# Nanobody replacements against a Nocardia DUF4325 domain-containing protein

The target was a DUF4325 domain-containing protein from Nocardia, possibly a single domain of it.

Target sequence: MAENYRVVFPEGYRGRREAETADKGWLDVEVAFADGSVFPVSFYDPGRLRQTIEDEIAGGSLYFTEPNLVILKKVTTANIELAVKDMVDTGFFDSIEPKDGFTGDSGQ

Starting nanobody, with both chains numbered sequentially rather than by an antibody scheme: EVQLLESGGGEVQPGGSLRLSCAASGFTVSENWVSWYRQAPGKQREWVSTINDEGGLFYAESVKGRFTISRDNAKNTLYLQMSSLRAEDTAVYYCAKLGYFDDDRYRGSGSYNYWGQGTLVTVKP

Computed backbone of the complex, before any changes:
Amino acid sequence: MAENYRVVFPEGYRGRREAETADKGWLDVEVAFADGSVFPVSFYDPGRLRQTIEDEIAGGSLYFTEPNLVILKKVTTANIELAVKDMVDTGFFDSIEPKDGFTGDSGQ
Amino acid sequence: EVQLLESGGGEVQPGGSLRLSCAASGFTVSENWVSWYRQAPGKQREWVSTINDEGGLFYAESVKGRFTISRDNAKNTLYLQMSSLRAEDTAVYYCAKLGYFDDDRYRGSGSYNYWGQGTLVTVKP
């Protein structure tokens, strides 16, 4: 059965940036479906998440938030793909709203 | 540079047929997710059909059995064969390609971020 979704990585991710991601412990991706719906997902490992929260609060932010935050033991391409597959299989995206790409104008 | 150029729109009688084309350059159609969308006057843009890089075919419920998405790899071109056309199929039809997430610069429509200019299909009353 052909998959109806794809994990979309940042432009130029494969190669140098892919190797760096596990060390940085953070990556934003999008999960795109065949029907045009798109969901942002932010992946962090616990260490990077803690550092990011502390930096944001010290910088004066009232709160910290990320779209569809997911915590992985290690932020790698393989772990991201496994996590998204489980999220799709368990209906995670069925109960949340996509970004405007499905219902709004493209390229805005 | 990615470009998508739709053609084949026109006026047609109810029950008629029409084939839309989308000539692609800057990428290989068969290696990507490519889709048709349509937008009727005063309405939101609506997904119609997708063909993915594994040859999987996906259709909106409103067009199943009437529309067929296909591609010609030698011509690097996407097609939409439309049959049994109805007045409600009147719209500007767009070809779109799933792109990449640009984490240096946010784009409003996310990863579906390459679009053509559209071709008008009018189904006469």

Every verdict on binding came from scoring a predicted interface, so structures and outcomes alike were computed, not measured.

## CDR3 along the target's strands

The first mutant carried Tyr112→Arg in the binder's CDR3, and predicted binding was far weaker than for the starting design, which served as the reference. Tyr112 had rested against target Gly36 and Val38 and hydrogen bonded to the backbone of target Phe33. The mutant could not be placed reliably on the target. A flexible, charged chain was probably a poor substitute for an aromatic ring on this nonpolar patch.

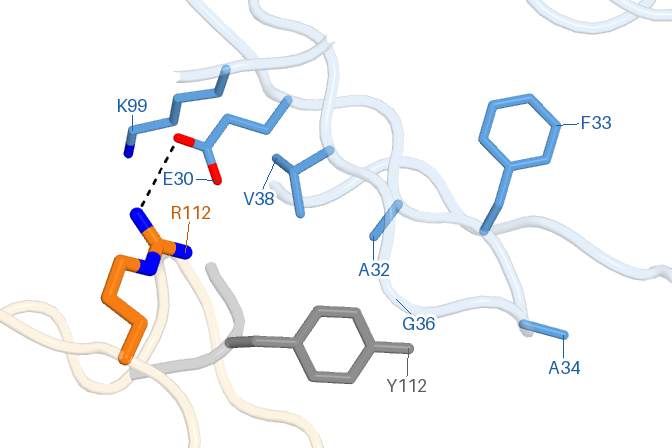
Tyr112→Arg near target Phe33, Gly36 and Val38, with the old side chain gray, the new one orange and target residues blue. Throughout, dashed lines are the polar contacts of just the one model drawn; the discussion ignores those that don't recur across predictions.

Gly110→Asn together with Ser111→Leu had a strongly negative predicted effect. Gly110 had only grazed target Glu30 and Lys99, whereas Ser111 had touched target Val8 and hydrogen bonded to Glu30 through both backbone and side chain. Leucine has no hydroxyl for that job, but no dependable complex emerged, and either replacement could have been responsible.

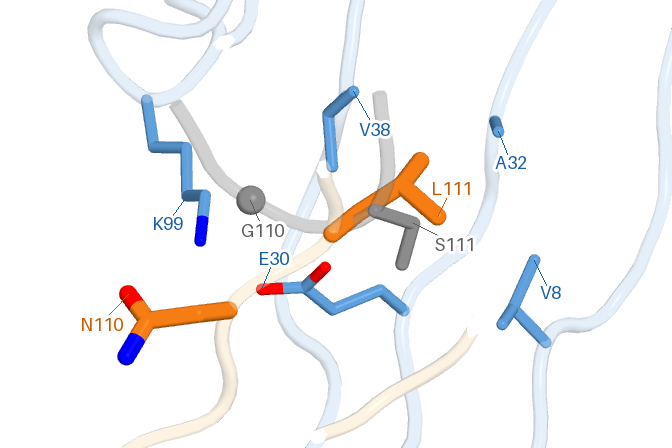
Gly110→Asn and Ser111→Leu beside target Val8, Glu30 and Lys99.

Ser111→Asn alone was far inferior by the score, and its placement was uncertain. Asparagine can donate hydrogen bonds, but its amide is bulkier and reaches farther than a serine hydroxyl. Polarity alone apparently did not satisfy target Glu30.

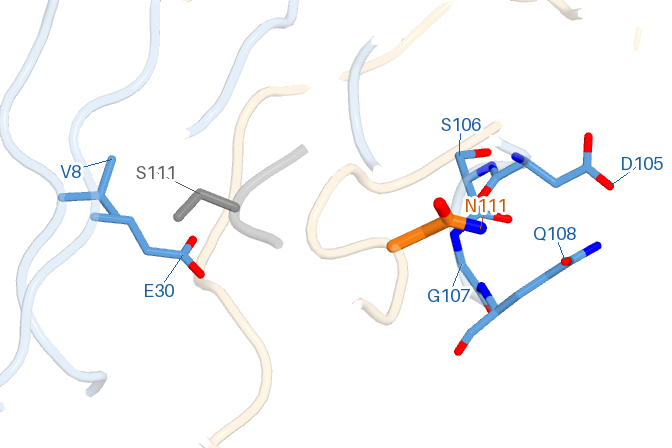
Ser111→Asn overlaid on the reference pose, near target Val8 and Glu30.

Pairing Ser111→Asn with Tyr112→Phe was computed to be highly unfavorable. Phenylalanine kept the ring that had covered target Gly36 and Val38, yet no trustworthy pose was found. Since Asn111 was damaging by itself, this said little about Phe112.

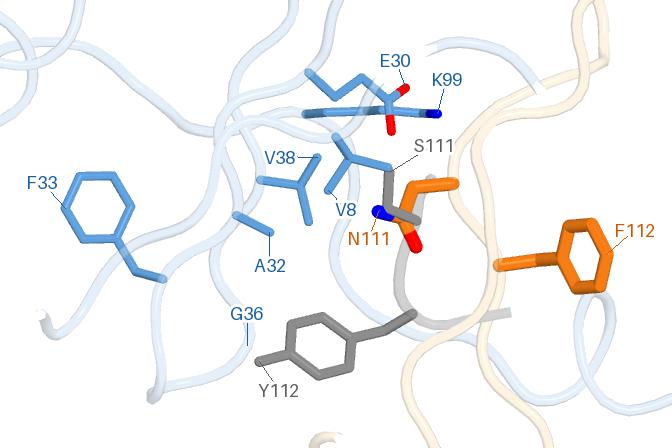
Ser111→Asn and Tyr112→Phe with target Glu30, Phe33, Gly36 and Val38.

## The CDRs around target Val8, Glu11 and Ala34

With Tyr100→Glu and Asp103→Gly in CDR3, predicted binding was weaker. Tyr100 had leaned on target Glu11, while Asp103 had contacted target Pro10 and formed a salt bridge with target Arg17. A new carboxylate beside Glu11 could have been repelled, although the mutant's geometry was unresolved and the two effects could not be separated.

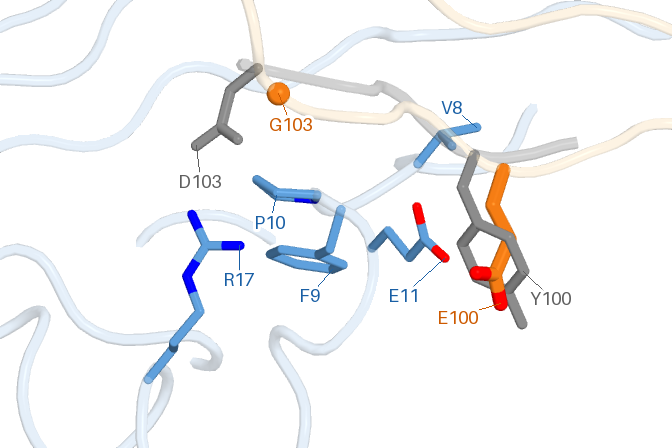
Tyr100→Glu and Asp103→Gly near target Pro10, Glu11 and Arg17.

A mutant combining Thr50→Tyr in CDR2 with Ser111→Arg scored as far inferior. Thr50 had sat against target Ala34 and hydrogen bonded to its backbone, while Ser111 had held target Glu30. Both small hydroxyl residues became much larger, so crowding was plausible, though there was no reliable structure to confirm it.

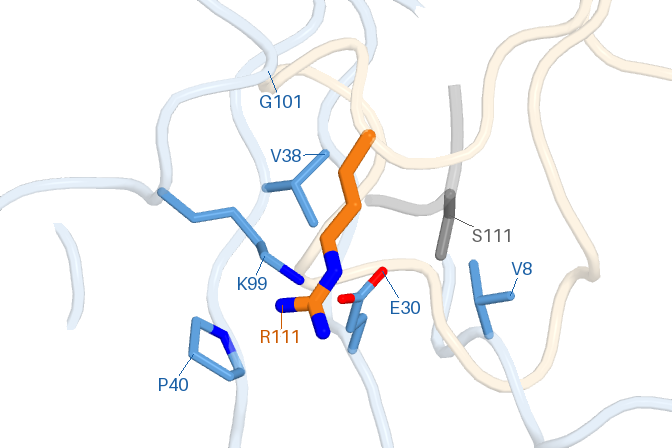
Ser111→Arg superimposed on the reference pose, with target Val8, Glu30 and Val38.

The predicted effect of Gly99→Asn in CDR3 was strongly negative. Gly99 had merely brushed target Val8, and the mutant had no clear docking position, so contacts did not explain the loss. The loop may have needed glycine's small size or backbone freedom.

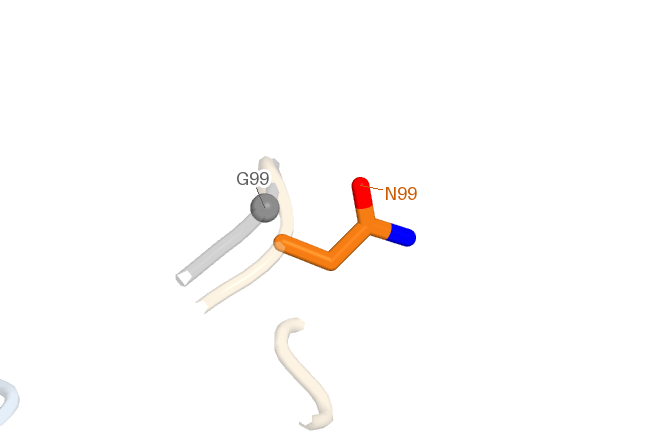
Gly99→Asn, with no target residue close enough to be drawn.

Ser111→Lys was computed to be unfavorable, though less severely than asparagine at that position. Lysine could in principle pair with target Glu30, but no convincing pose supported such a salt bridge. Opposite charge seemed insufficient to replace serine's short hydrogen bond.

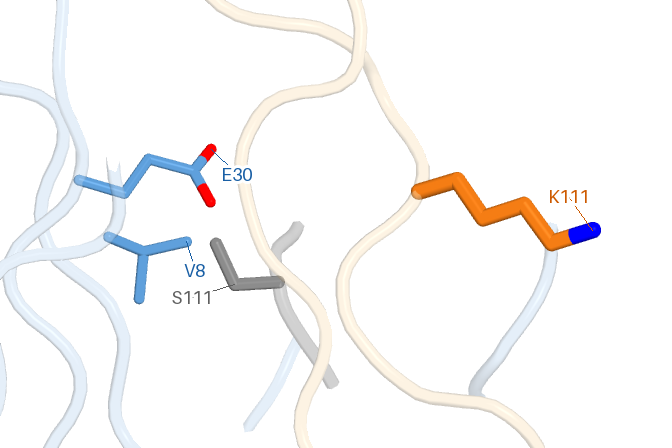
Ser111→Lys laid onto the reference pose beside target Val8 and Glu30.

In CDR1, Trp33→Met weakened predicted binding. The indole had spread across target Asn4, Tyr5, Arg6 and Ala34. Where methionine would sit remained uncertain, but its thin, flexible chain probably could not cover the same surface despite being hydrophobic.

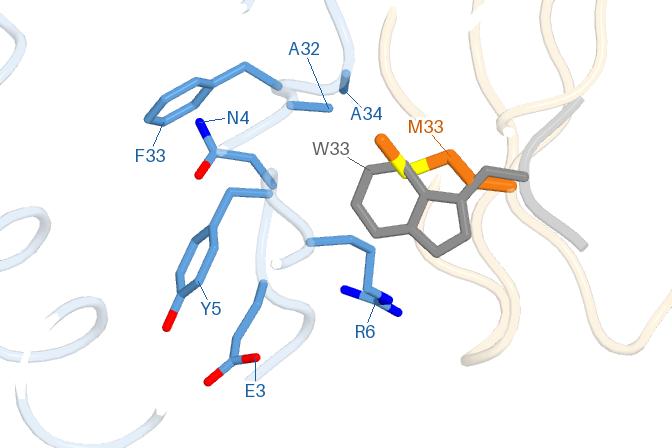
Trp33→Met facing target Asn4, Tyr5, Arg6 and Ala34.

Phe58→Ser in CDR2 plus Ser111→Ile was much inferior by the score. This removed both a ring lying against target Asn4 and Ala34 and the hydroxyl directed at target Glu30. Either loss could have mattered, and the new contacts could not be assigned.

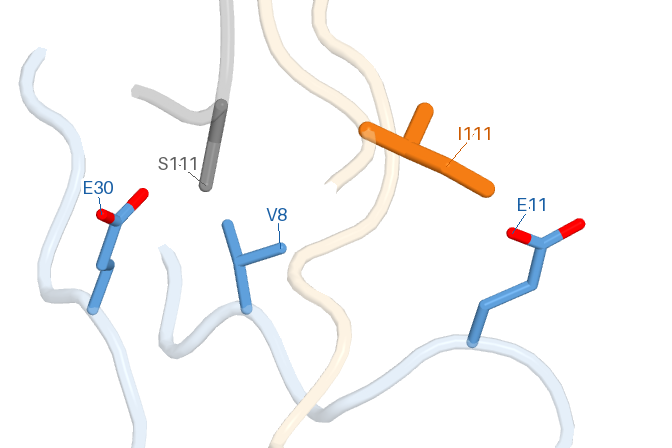
Ser111→Ile overlaid on the reference pose, near target Val8, Glu11 and Glu30.

Predicted binding fell steeply with Thr50→Lys, which yielded no dependable pose. Threonine had offered target Ala34 both close packing and a hydrogen bond to its backbone. Lysine was presumably too long for that arrangement, even with the acidic target Asp35 nearby.

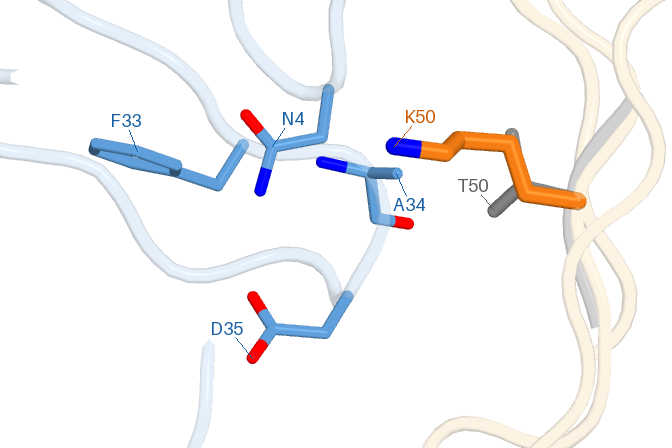
Thr50→Lys placed on the reference pose by target Ala34 and Asp35.

Trp33→Ile was computed to be very unfavorable, more so than methionine, and left the complex poorly defined. A short, branched side chain would struggle to span target Asn4 through Arg6 while also reaching Ala34. Together, the two replacements suggested that this site needed a broad, flat ring.

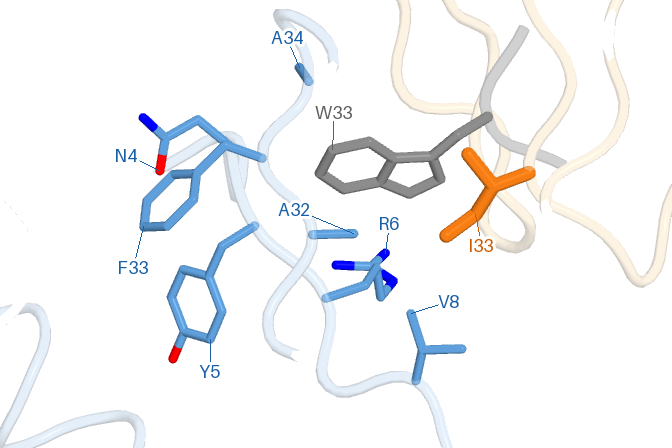
Trp33→Ile opposite target Asn4, Tyr5, Arg6 and Ala34.

## The CDR3 loop and target Glu30, Asp28 and Lys99

Asp102→Pro had a large negative predicted effect. Binder Asp102 had lain close to the like charge of target Glu11, so its contacts gave no reason for the loss, and the mutant could not be positioned with confidence. Proline restricts the backbone and removes an amide hydrogen, which may have cost more than any relief from repulsion.

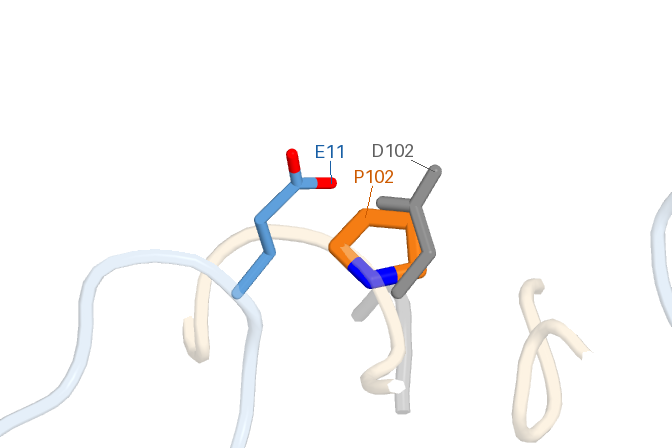
Asp102→Pro next to target Glu11.

For Ser111→Gly, predicted binding was far weaker, with no settled pose. Glycine could hardly have crowded target Val8 or Glu30, but it removed the hydroxyl and probably loosened the loop. With both smaller and larger residues faring badly, serine's particular size and hydrogen bonding looked important.

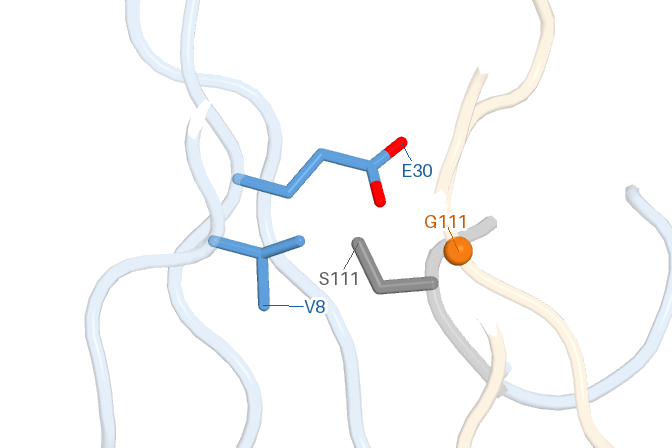
Ser111→Gly alongside target Val8 and Glu30.

Asp103→Gly combined with Arg107→Gly was superior by the score and became the new reference, so both replacements were carried forward. Position 103 gave up its contact with target Pro10 and its salt bridge to target Arg17, keeping no steady partner. Arg107 had only skimmed target Lys99, whereas Gly107 hydrogen bonded to it through the backbone, as did binder Asp104. Binder Arg105 gained packing against target Asp28, and framework Tyr37 against target Phe102, while binder Phe101 lost its backbone hydrogen bond to target Glu11.

The glycines may have let the loop settle around Lys99, helped by the removal of a neighboring positive charge, but neither was tested alone. Losing the Arg17 salt bridge was evidently tolerable in this combination.

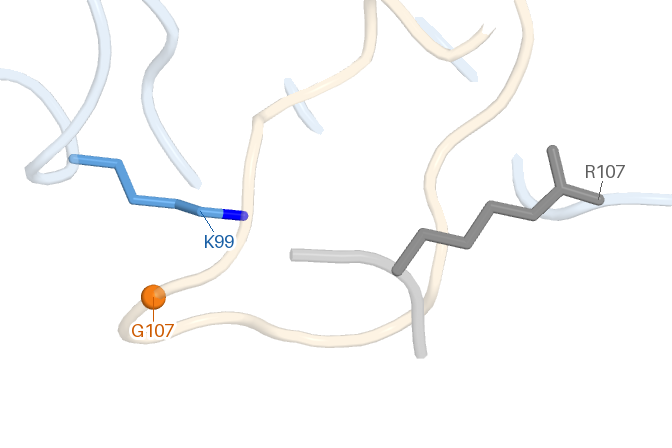
Arg107→Gly near target Lys99, with the earlier binder laid onto the new pose.

On this new reference, Tyr100→Glu with Tyr112→Arg was computed to be unfavorable. Glu100 still lay against target Glu11, now placing acid beside acid. Tyr112 had only light contact with target Gly36 in this background, and Arg112 formed a salt bridge with target Glu30 instead. The pose shifted: binder Phe101 met target Phe9 and regained its backbone bond to Glu11, but binder Tyr37, Asp104 and Arg105 lost their respective interactions with target Phe102, Lys99 and Pro67. The new salt bridge apparently did not cover those costs.

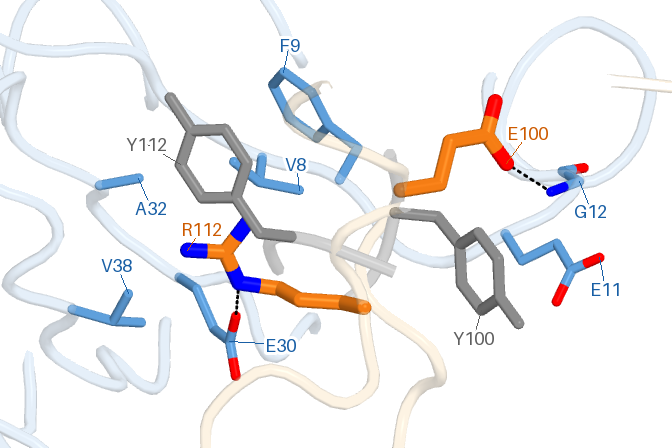
Tyr100→Glu and Tyr112→Arg with target Glu11, Glu30 and Val38.

Tyr100→His plus Arg105→Tyr left predicted binding essentially unchanged, and the reference was kept. Histidine preserved the packing against target Glu11. Arg105 had contacted target Asp28 and Pro67, with salt bridges to Asp28 and Glu66. Tyr105 retained that packing, reached target Pro40, and hydrogen bonded to target Asp28 and Ser42, while binder Tyr112 recovered its bond to the target Phe33 backbone. These gains may have roughly balanced the lost charge pairing.

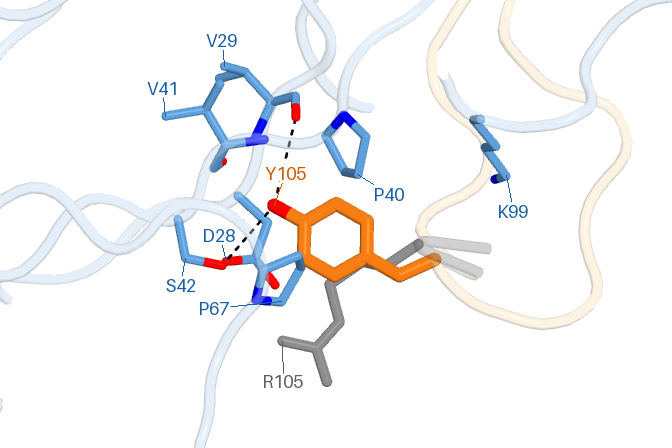
Arg105→Tyr among target Asp28, Pro40, Ser42 and Pro67.

## The CDR3 base beside target Gly36

Asn113→Phe gave weaker predicted binding. Asn113 had no consistent partner, while the new ring contacted target Gly36, Gly101 and Phe102. However, the binder shifted, its Leu98 left target Arg6 and Val8, and its Phe101 lost the backbone hydrogen bond with target Phe9. The added packing seemed to come at the expense of more valuable contacts.

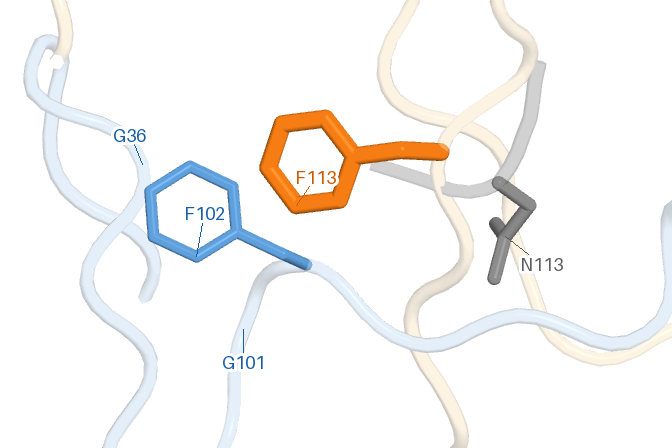
Asn113→Phe by target Gly36, Gly101 and Phe102, with the earlier binder superimposed on the new pose.

Tyr112→Trp made predicted binding far stronger, and this mutant became the reference. Where tyrosine had only grazed target Gly36, tryptophan lay against it. Binder Tyr37 also gained contact with Gly36, and binder Glu54 with target Ala2. Glycine leaves the backbone exposed, and a broad indole probably covered that surface better than tyrosine or arginine could.

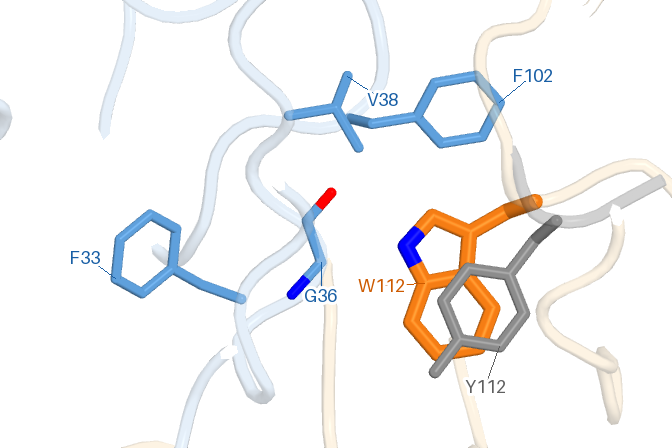
Tyr112→Trp near target Phe33, Gly36, Val38 and Phe102.

## The whole interface

The best design carried Asp103→Gly, Arg107→Gly and Tyr112→Trp. It was far superior to the start by the score, although its modelled interface was only moderately confident.

Final sequence: EVQLLESGGGEVQPGGSLRLSCAASGFTVSENWVSWYRQAPGKQREWVSTINDEGGLFYAESVKGRFTISRDNAKNTLYLQMSSLRAEDTAVYYCAKLGYFDGDRYGGSGSWNYWGQGTLVTVKP

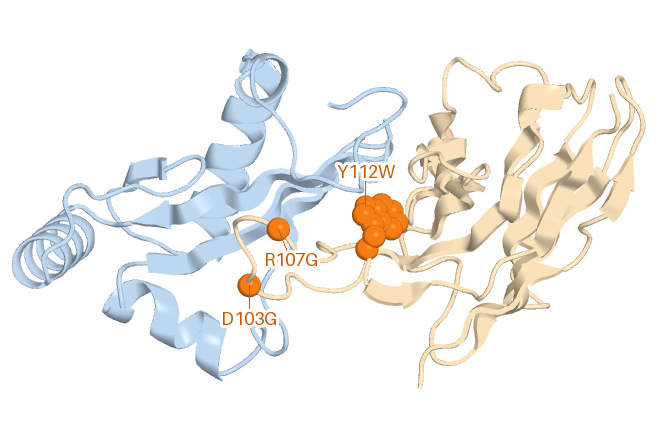
The final complex, with the target pale blue, the binder pale orange and the side chains that differ from the start as orange spheres.

The predictions favored broad aromatic side chains at two binder positions: Trp33 across target Asn4 to Arg6 and Ala34, and Trp112 over target Gly36. They also favored small hydroxyl residues at close hydrogen bonding sites, with Thr50 at the target Ala34 backbone and Ser111 at target Glu30. Binder Trp47 and Phe58 completed the modelled packing around Ala34, while Leu98 and Phe101 held the target stretch from Arg6 to Phe9.

Within CDR3, the predictions preferred glycines at 103 and 107 as a pair, with the loop backbone engaging target Lys99. Histidine at 100 and tyrosine at 105 were tolerated together. They argued against smaller aliphatic residues at 33, lysine at 50, every tested substitute for Ser111, arginine at 112, asparagine at 99 and proline at 102. Glutamate at 100, beside target Glu11, was suspect but never isolated. Phenylalanine at 113 was also disfavored, its new contacts coming with a shift away from target Arg6, Val8 and Phe9.